Researcher: The target is a bacterial isochorismatase: MTRPTLRELASLPAAPARLADSTLVLIDCQNTYTQGIMELEGVQAALEQTAELLDRARSAGIPIIHIQHSDGPGSLYDIEGESGAIVASVAPREGEPVVVKQFPNSFVQTDLDHRLKGHNASNLVLAGFMTHMCVNSTARGAFNLGYAPTVVAAATATRTLAGPDGAPVPAADMQSASLAAMSDLFAVVVPDVAGIPD

The starting binder is a nanobody: QVQLVQSGGGLVQAGGSLRLSCAASVRFTDSYWPGWYRQAPGKQRELVADIRTGGITNYADSGKGRFTISRDNAKNTVYLQMNRLKPEDTAVYYCHAADVGSLSPAAWGQGTQVTVSS

This is the structural model for those sequences.
Amino acid sequence: MTRPTLRELASLPAAPARLADSTLVLIDCQNTYTQGIMELEGVQAALEQTAELLDRARSAGIPIIHIQHSDGPGSLYDIEGESGAIVASVAPREGEPVVVKQFPNSFVQTDLDHRLKGHNASNLVLAGFMTHMCVNSTARGAFNLGYAPTVVAAATATRTLAGPDGAPVPAADMQSASLAAMSDLFAVVVPDVAGIPD
Amino acid sequence: QVQLVQSGGGLVQAGGSLRLSCAASVRFTDSYWPGWYRQAPGKQRELVADIRTGGITNYADSGKGRFTISRDNAKNTVYLQMNRLKPEDTAVYYCHAADVGSLSPAAWGQGTQVTVSS
Repeated sequence: MTRPTLRELASLPAAPARLADSTLVLIDCQNTYTQGIMELEGVQAALEQTAELLDRARSAGIPIIHIQHSDGPGSLYDIEGESGAIVASVAPREGEPVVVKQFPNSFVQTDLDHRLKGHNASNLVLAGFMTHMCVNSTARGAFNLGYAPTVVAAATATRTLAGPDGAPVPAADMQSASLAAMSDLFAVVVPDVAGIPD
Repeated sequence: QVQLVQSGGGLVQAGGSLRLSCAASVRFTDSYWPGWYRQAPGKQRELVADIRTGGITNYADSGKGRFTISRDNAKNTVYLQMNRLKPEDTAVYYCHAADVGSLSPAAWGQGTQVTVSS
């Protein structure tokens, strides 16, 4: 038996906003996470969900913003090279801005807030990587700025990390705990793309 | 305990306008999300509109384009301007305020009847 969330205590909406009333923000959907040292567990399935969400958003004609993390030349996040490029299956189209960031929170030292205010955004749909890091940090930032984020769980992924005693915390546990923590106050979390009503 | 006192409401013909007011016993800081819910007979209480941190406004589909939420910080009051009212807008309207920086339950106003006759 679970205890009430802070959202429930504050009577905040439990259901996600309609996609038609939302801005889609794709976070760091980069080749960095598809192979090598930063490869995420379940990343291909998450990209399939993200591509489906992106197709729905394009069909609905809603605003779409792509976030791309940059750490400069030669890094794992070299946006001028293959490693930091946005994955082809979810690549931006003309008219879909790309916001380059250097902090996990997509609002820090970027024009994301300015762009969102420019089209009177209030509801955000978040997908991408990593669940515990940039997705988490951005959802919290959005909430603190007054936005209402919804996170699509199946369109996110993470990896195994060591806990404070040095023992591994498996990717599945990192995923579940990160999503649960976000759902306590900061975001509505839906299981997959079908959880977002049109 | 935060007290929310509502005023406004009543009977109006379809196409008419009403303005609902809700005065708070405390100052609405930026962490407060004051707003309006409504409940028609036999239906669940539903969000109509709220004002979030940074002044971001949110509207349910049912009133979008017809309803405007605003607040007056000097008076600790939130307003709902309802234009082009329809019989489907008939409901009890409740003021609601959540302090999203607090662990306390949200406060509710006493409710006011809005009846739109055709």

Where does it sit?

Modeller: Its CDR3 lies along the target's Leu6 to Leu12, CDR1 reaches Leu12 and Phe143, and CDR2 covers Ser122 and Leu145 to Tyr147. Numbering is sequential along each chain, not an antibody scheme. Every structure and binding outcome here is predicted, and none is measured.

Researcher: The first round makes binder substitutions Pro34Leu and Leu103Tyr. Pro34 has no steady contact; Leu103 packs against target Leu6. Is binding kept, gained or lost?

Modeller: A large gain is predicted, making this the incumbent. Tyr103 still meets Leu6, and Leu34 makes no steady contact. Elsewhere, binder Trp33 gains target Gly146, and binder Arg52 hydrogen-bonds to target Asn123 and the Ser122 backbone. The loops may settle better, but neither substitution can take sole credit.

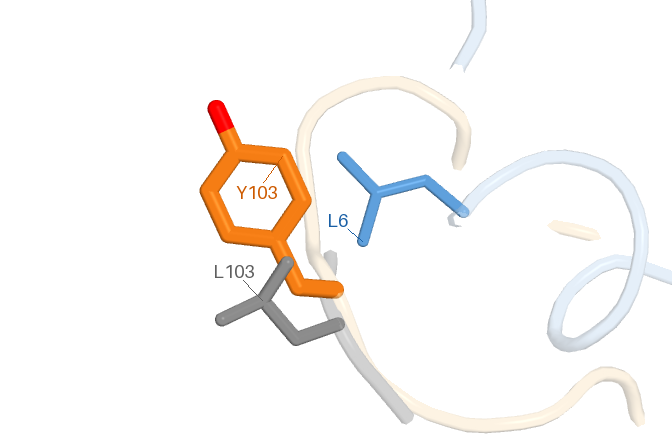
Leu103Tyr beside Leu6, with the old side chain gray, the new one orange and target residues blue. Throughout, dashed lines are the polar contacts of just the one model drawn; the text follows the consensus of the predictions, so the two can differ.

Researcher: Do Thr53Asn and Ala98Pro improve on the incumbent? The old residues touch target Leu145 and Ala10, respectively.

Modeller: No, predicted binding declines sharply. Asn53 trades its packing for a hydrogen bond to the target's Asn144 backbone, and Pro98 shifts to Leu12. Binder His96 and Ala106 lose their hydrogen bonds to the target backbone, though Ala106 finds another at Ser11. Rigid proline may displace CDR3.

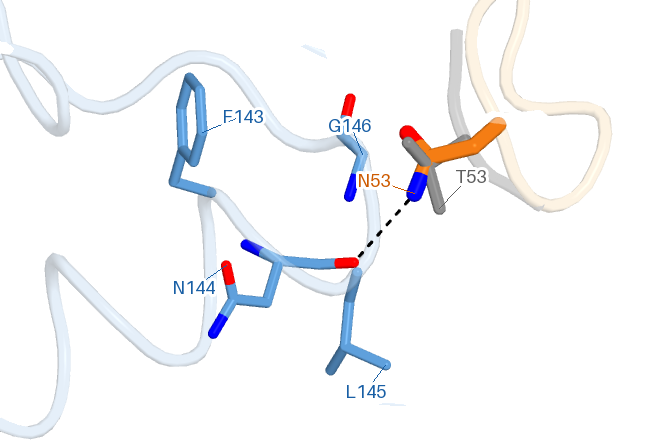
Thr53Asn near target Asn144 and Leu145.

Researcher: Does Ala98Pro with Tyr103Phe reduce affinity? Ala98 rests on target Ala10, Tyr103 on Leu6.

Modeller: Yes, predicted affinity falls. Phe103 reaches target Leu6, Leu9 and Leu185, but Pro98 again moves to Leu12 and the same two hydrogen bonds disappear, casting suspicion on proline.

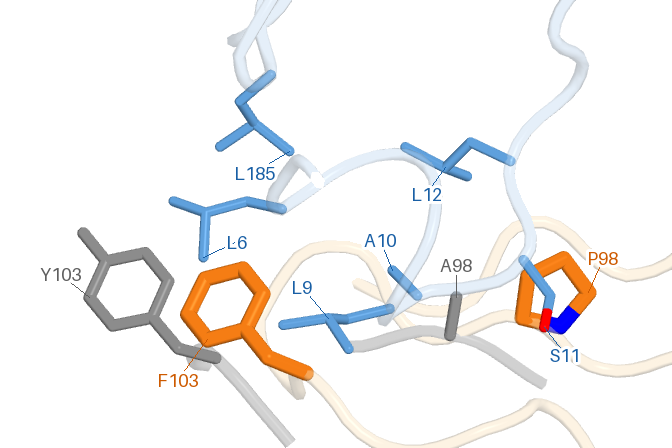
Tyr103Phe and Ala98Pro near target Leu6, Ala10 and Leu12.

Researcher: At those same contacts, is binding preserved, improved or reduced by Ala98Ser and Tyr103Glu?

Modeller: Greatly reduced, the prediction says. Both keep their partners, so the contacts don't explain it. A charge against the target's oily Leu6 is a plausible cost.

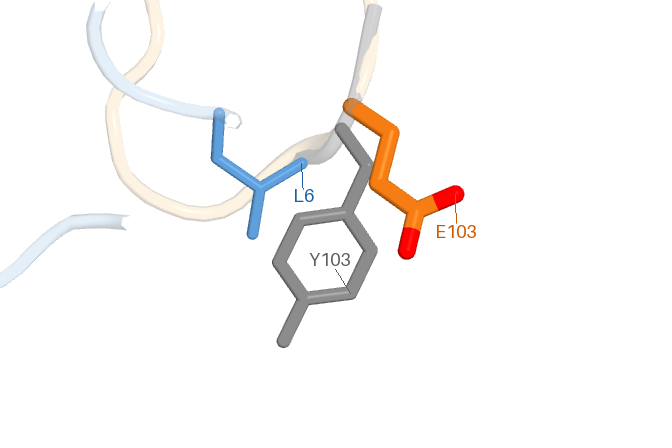
Tyr103Glu beside target Leu6.

Researcher: What is expected of Trp33Pro with Thr53Gly? Trp33 spans target Leu12, Phe143, Gly146 and Ala148; Thr53 meets Leu145.

Modeller: A heavy loss is likely, and no reliable pose emerges. Removing the broad indole and threonine's side chain probably strips away too much packing.

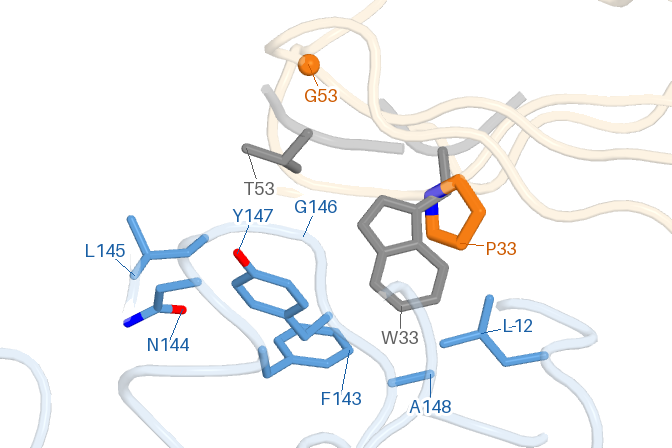
Trp33Pro and Thr53Gly, laid onto the incumbent's pose, near target Leu12, Phe143 and Leu145.

Researcher: Do Arg52Met and Ala106Tyr improve binding? Arg52 bonds to target Ser122 and Asn123 and lies against Gly146; Ala106 pairs backbones with Leu9 and touches Ala10.

Modeller: No, predicted binding is far weaker, with no dependable placement. Methionine cannot replace arginine's hydrogen bonds, and tyrosine may crowd the backbone pairing.

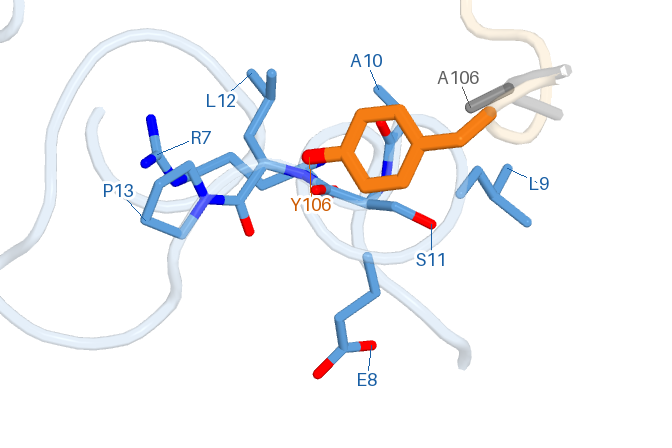
Ala106Tyr, laid onto the incumbent's pose, near target Leu9 and Ala10.

Researcher: Does Arg52Leu with Pro105Met lower affinity? Arg52 holds those same partners, while Pro105 grazes target Leu9.

Modeller: Yes, steeply in the prediction, and the pose is again uncertain. Leucine also lacks side-chain hydrogen-bond donors, a likely shared cause.

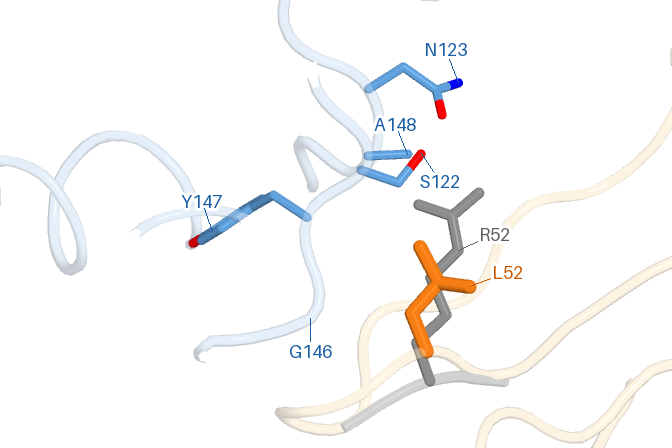
Arg52Leu, laid onto the incumbent's pose, near target Ser122 and Asn123.

Researcher: How does binding fare with His96Asn and Pro105Ile? His96 hydrogen-bonds to the target's Ala10 backbone; Pro105 skims Leu9.

Modeller: It is predicted to be much reduced. Ile105 packs against Leu9, but Asn96 only brushes target Ser11, which binder Trp108 stops touching. Asparagine may be too short to make histidine's bond.

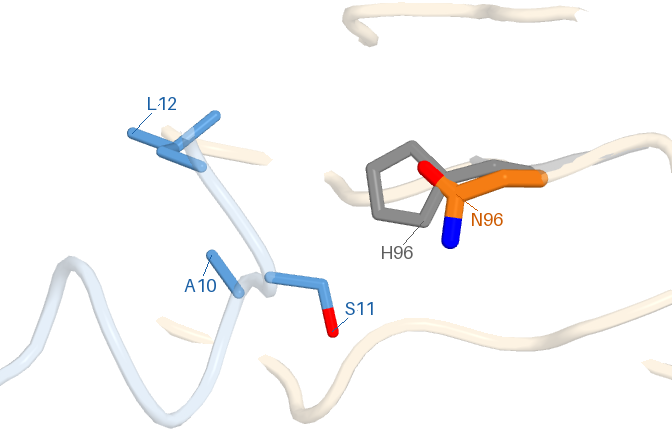
His96Asn near target Ala10 and Ser11.

Researcher: Do Asn58Asp and Ala98Tyr keep, gain or lose binding? Asn58 hydrogen-bonds to target Asn123, and Ala98 touches Ala10.

Modeller: They likely keep it, so the incumbent stays. Asp58 retains the bond, and Tyr98 spreads across target Ala10, Leu12 and Leu185. There seems to be room for a ring, though the pair brings no clear benefit.

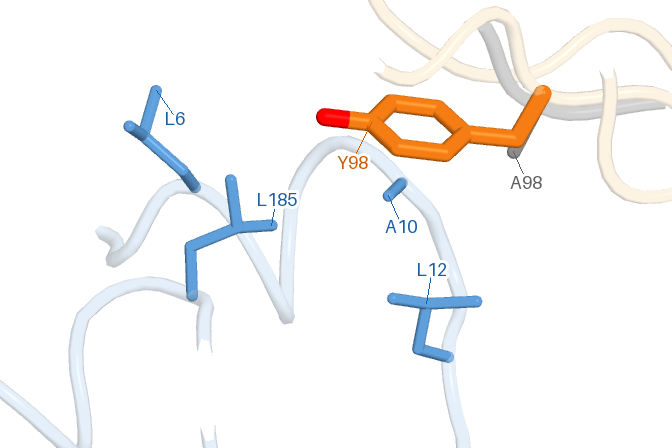
Ala98Tyr among target Ala10, Leu12 and Leu185.

Researcher: Do Val100Ala and Ser104Thr beat the incumbent? Val100 leans on target Phe143; Ser104 scarcely meets Leu9.

Modeller: No, computed binding declines greatly. Ala100 still touches Phe143, Thr104 has no steady partner, and binder Trp33 loses target Gly146. Alanine probably fills this hydrophobic patch less well.

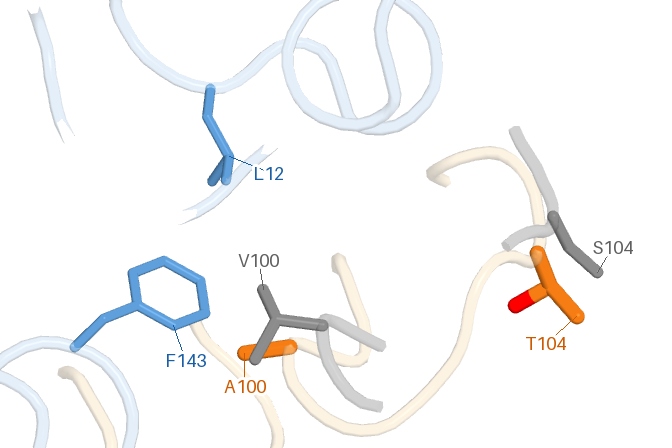
Val100Ala and Ser104Thr with target Leu12 and Phe143.

Researcher: Do Arg52Lys and Asn58Leu reduce affinity? Both old residues bond to target Asn123, and Arg52 also to Ser122.

Modeller: Yes, a large decrease is predicted. Lys52 bonds to Ser122 and Leu58 packs there, but neither bonds to Asn123. Binder Lys64 also loses its salt bridge to target Asp21. Positive charge alone seems insufficient to hold this polar network.

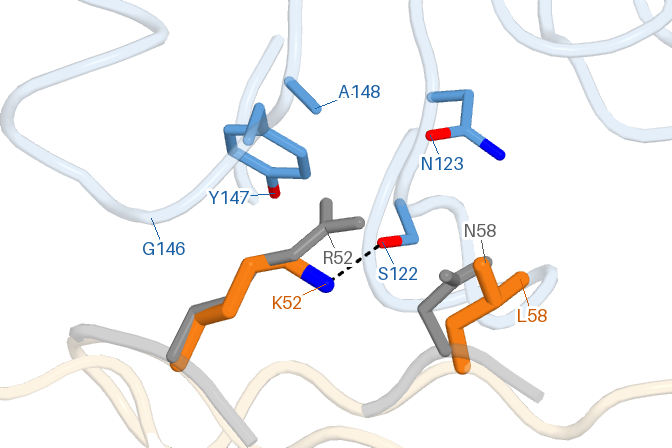
Arg52Lys and Asn58Leu near target Ser122 and Asn123.

Researcher: Is binding preserved after Thr53Glu and His96Gly? Thr53 touches target Leu145, and His96 bonds to Ala10.

Modeller: Modelled binding is severely reduced, without a trustworthy pose. Glycine removes the bonding side chain, and glutamate probably suits a leucine neighbour poorly.

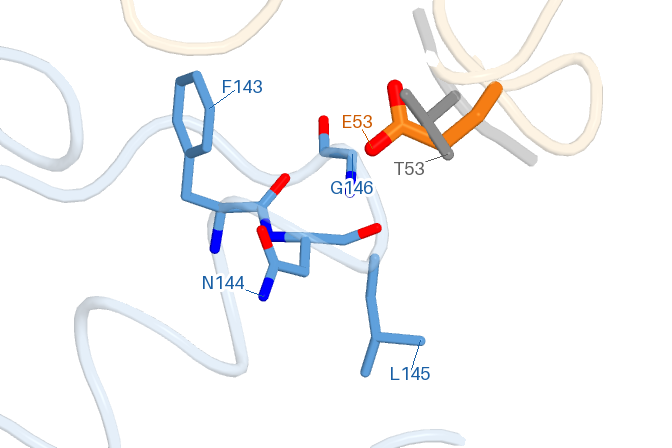
Thr53Glu, laid onto the incumbent's pose, near target Leu145.

Researcher: What is the outlook for Trp33Tyr with Tyr103Ser? Trp33 bridges target Leu12 and the Phe143 region; Tyr103 covers Leu6.

Modeller: A large loss is expected. Tyr33 keeps only Leu12, Ser103 makes glancing contacts, and binder Arg52 and Asn58 lose their hydrogen bonds. Tryptophan's breadth may help seat CDR2, although both positions shrink here.

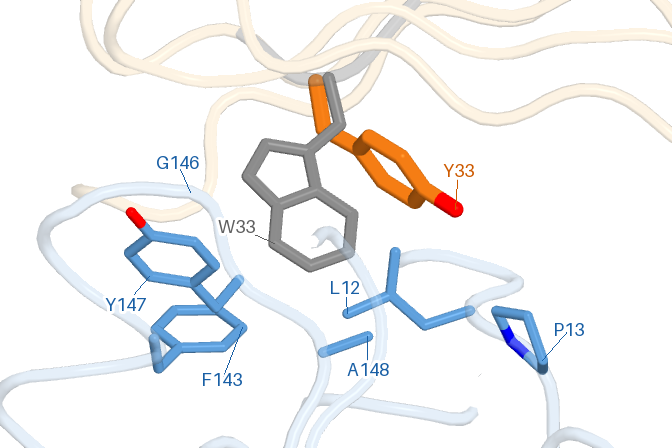
Trp33Tyr near target Leu12, Phe143 and Gly146.

Researcher: Do Tyr103Phe and Ser104Asp improve binding? Tyr103 sits on target Leu6, with Ser104 just reaching Leu9.

Modeller: No, predicted binding is on a par, and the incumbent stands. Both contacts persist. The tyrosine hydroxyl looks dispensable, which points further to Pro98 in the third round.

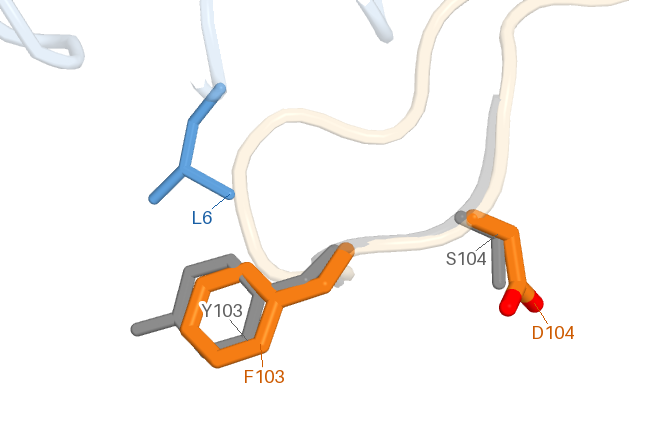
Tyr103Phe and Ser104Asp with target Leu6.

Researcher: Do Gly55Asn and Pro105Ile reduce affinity? Gly55 has no steady partner, and Pro105 grazes target Leu9.

Modeller: No, predicted affinity increases, and both enter the incumbent. Neither adds a contact itself, but binder Val100 gains target Leu12, Tyr103 gains Leu185 and Ala106 gains Ser11. Replacing proline may let CDR3 settle, though Asn55 could contribute. His96Asn now looks the likelier problem in the eighth round.

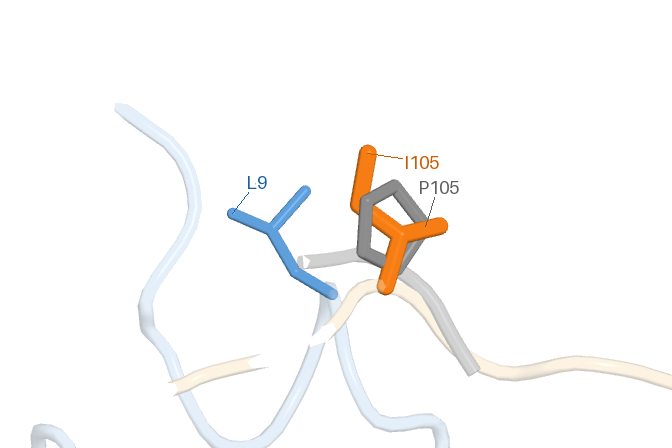
Pro105Ile beside target Leu9.

Researcher: Is binding preserved, improved or reduced by Arg52Leu and Ile56Val? Arg52 bonds to target Ser122 and Asn123; Ile56 covers Ser122, Gly146 and Tyr147.

Modeller: Sharply reduced in the prediction, with no convincing pose. Lost arginine bonds again seem responsible, obscuring any effect of the smaller valine.

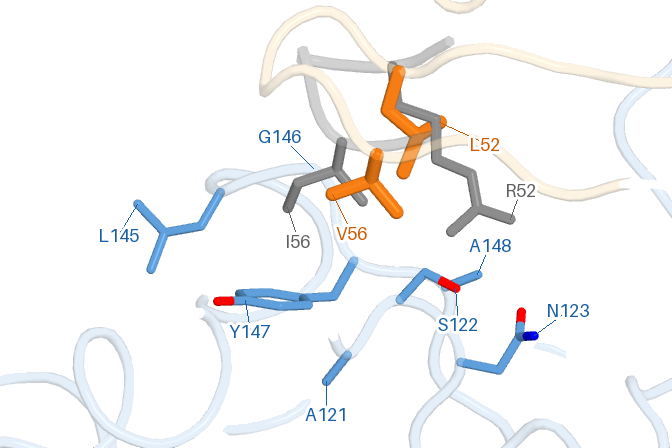
Arg52Leu and Ile56Val, laid onto the incumbent's pose, near target Ser122, Asn123 and Tyr147.

Researcher: Do Asn58Gln and Tyr103Trp keep binding? Asn58 bonds to target Asn123, while Tyr103 meets Leu6 and Leu185.

Modeller: They likely lose some. Both retain their partners, binder Arg52 adds a bond to the target's Gly146 backbone, and binder Ala106 loses target Ser11. The contacts give no clear explanation, though extra bulk may fit less well.

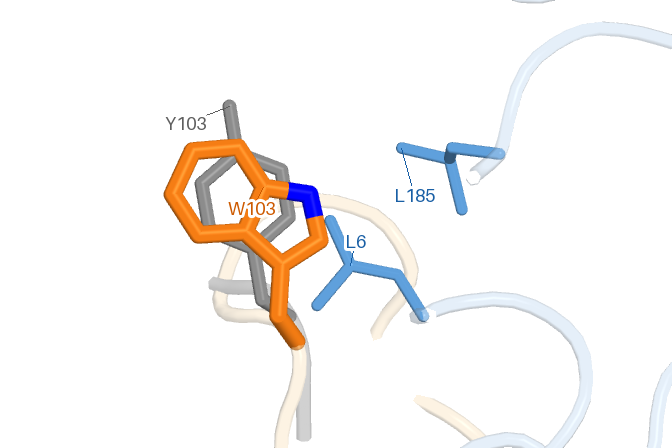
Tyr103Trp beside target Leu6 and Leu185.

Researcher: Do Thr53Ile and Val100Ala improve on the incumbent? Thr53 touches target Leu145; Val100 touches Leu12 and Phe143.

Modeller: No, predicted binding declines steeply. Ile53 keeps Leu145, but Ala100 loses Leu12, and binder Ala106 leaves target Ser11. Both Ala100 variants fare badly, suggesting valine's bulk matters.

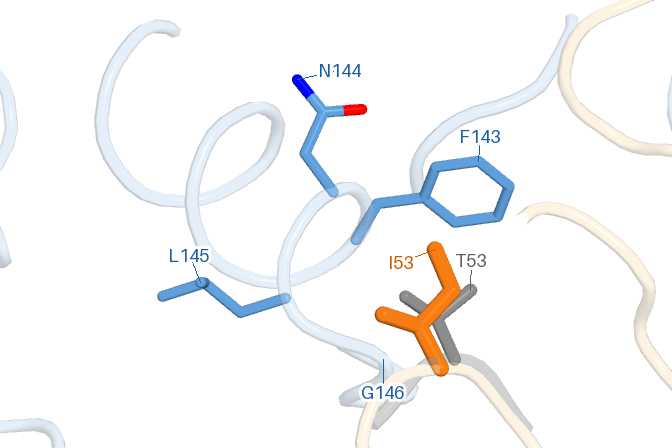
Thr53Ile near target Leu145.

Researcher: Which design is best overall?

Modeller: The one carrying Pro34Leu, Gly55Asn, Leu103Tyr and Pro105Ile: QVQLVQSGGGLVQAGGSLRLSCAASVRFTDSYWLGWYRQAPGKQRELVADIRTGNITNYADSGKGRFTISRDNAKNTVYLQMNRLKPEDTAVYYCHAADVGSYSIAAWGQGTQVTVSS

Its predicted binding is far better than the start's, with moderate confidence in the interface.

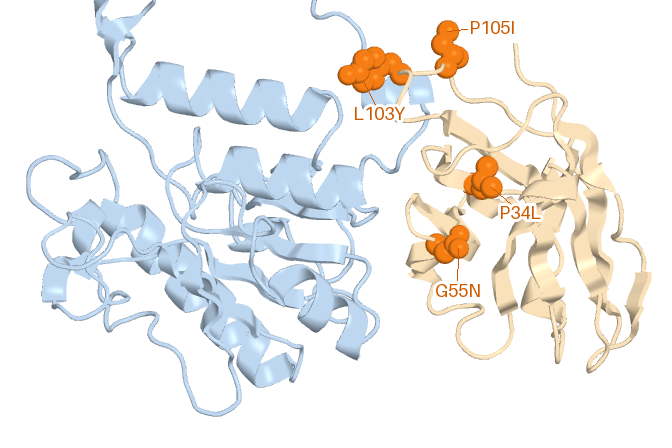
The whole final complex, with the target pale blue, the binder pale orange and side chains that differ from the start as orange spheres.

Researcher: What does this target want from a binder?

Modeller: The predictions favor hydrophobic cover held by specific hydrogen bonds. Binder Trp33 and Val100 supply bulk over target Leu12 and Phe143, tyrosine or phenylalanine at 103 covers Leu6, and Thr53 and Ile56 cover Leu145 to Tyr147. Binder Arg52, with asparagine or aspartate at 58, serves the polar patch at target Ser122 and Asn123. Binder His96 and Ala106 grip the target backbone at Ala10 and Leu9.

They also favor keeping Leu34, Asn55 and Ile105, whose role seems indirect at most. They disfavor replacing Arg52 or His96, shrinking 33 or 100, proline at 98, and small polar or acidic residues at 103. Because the substitutions come in pairs, each single-position preference remains an inference.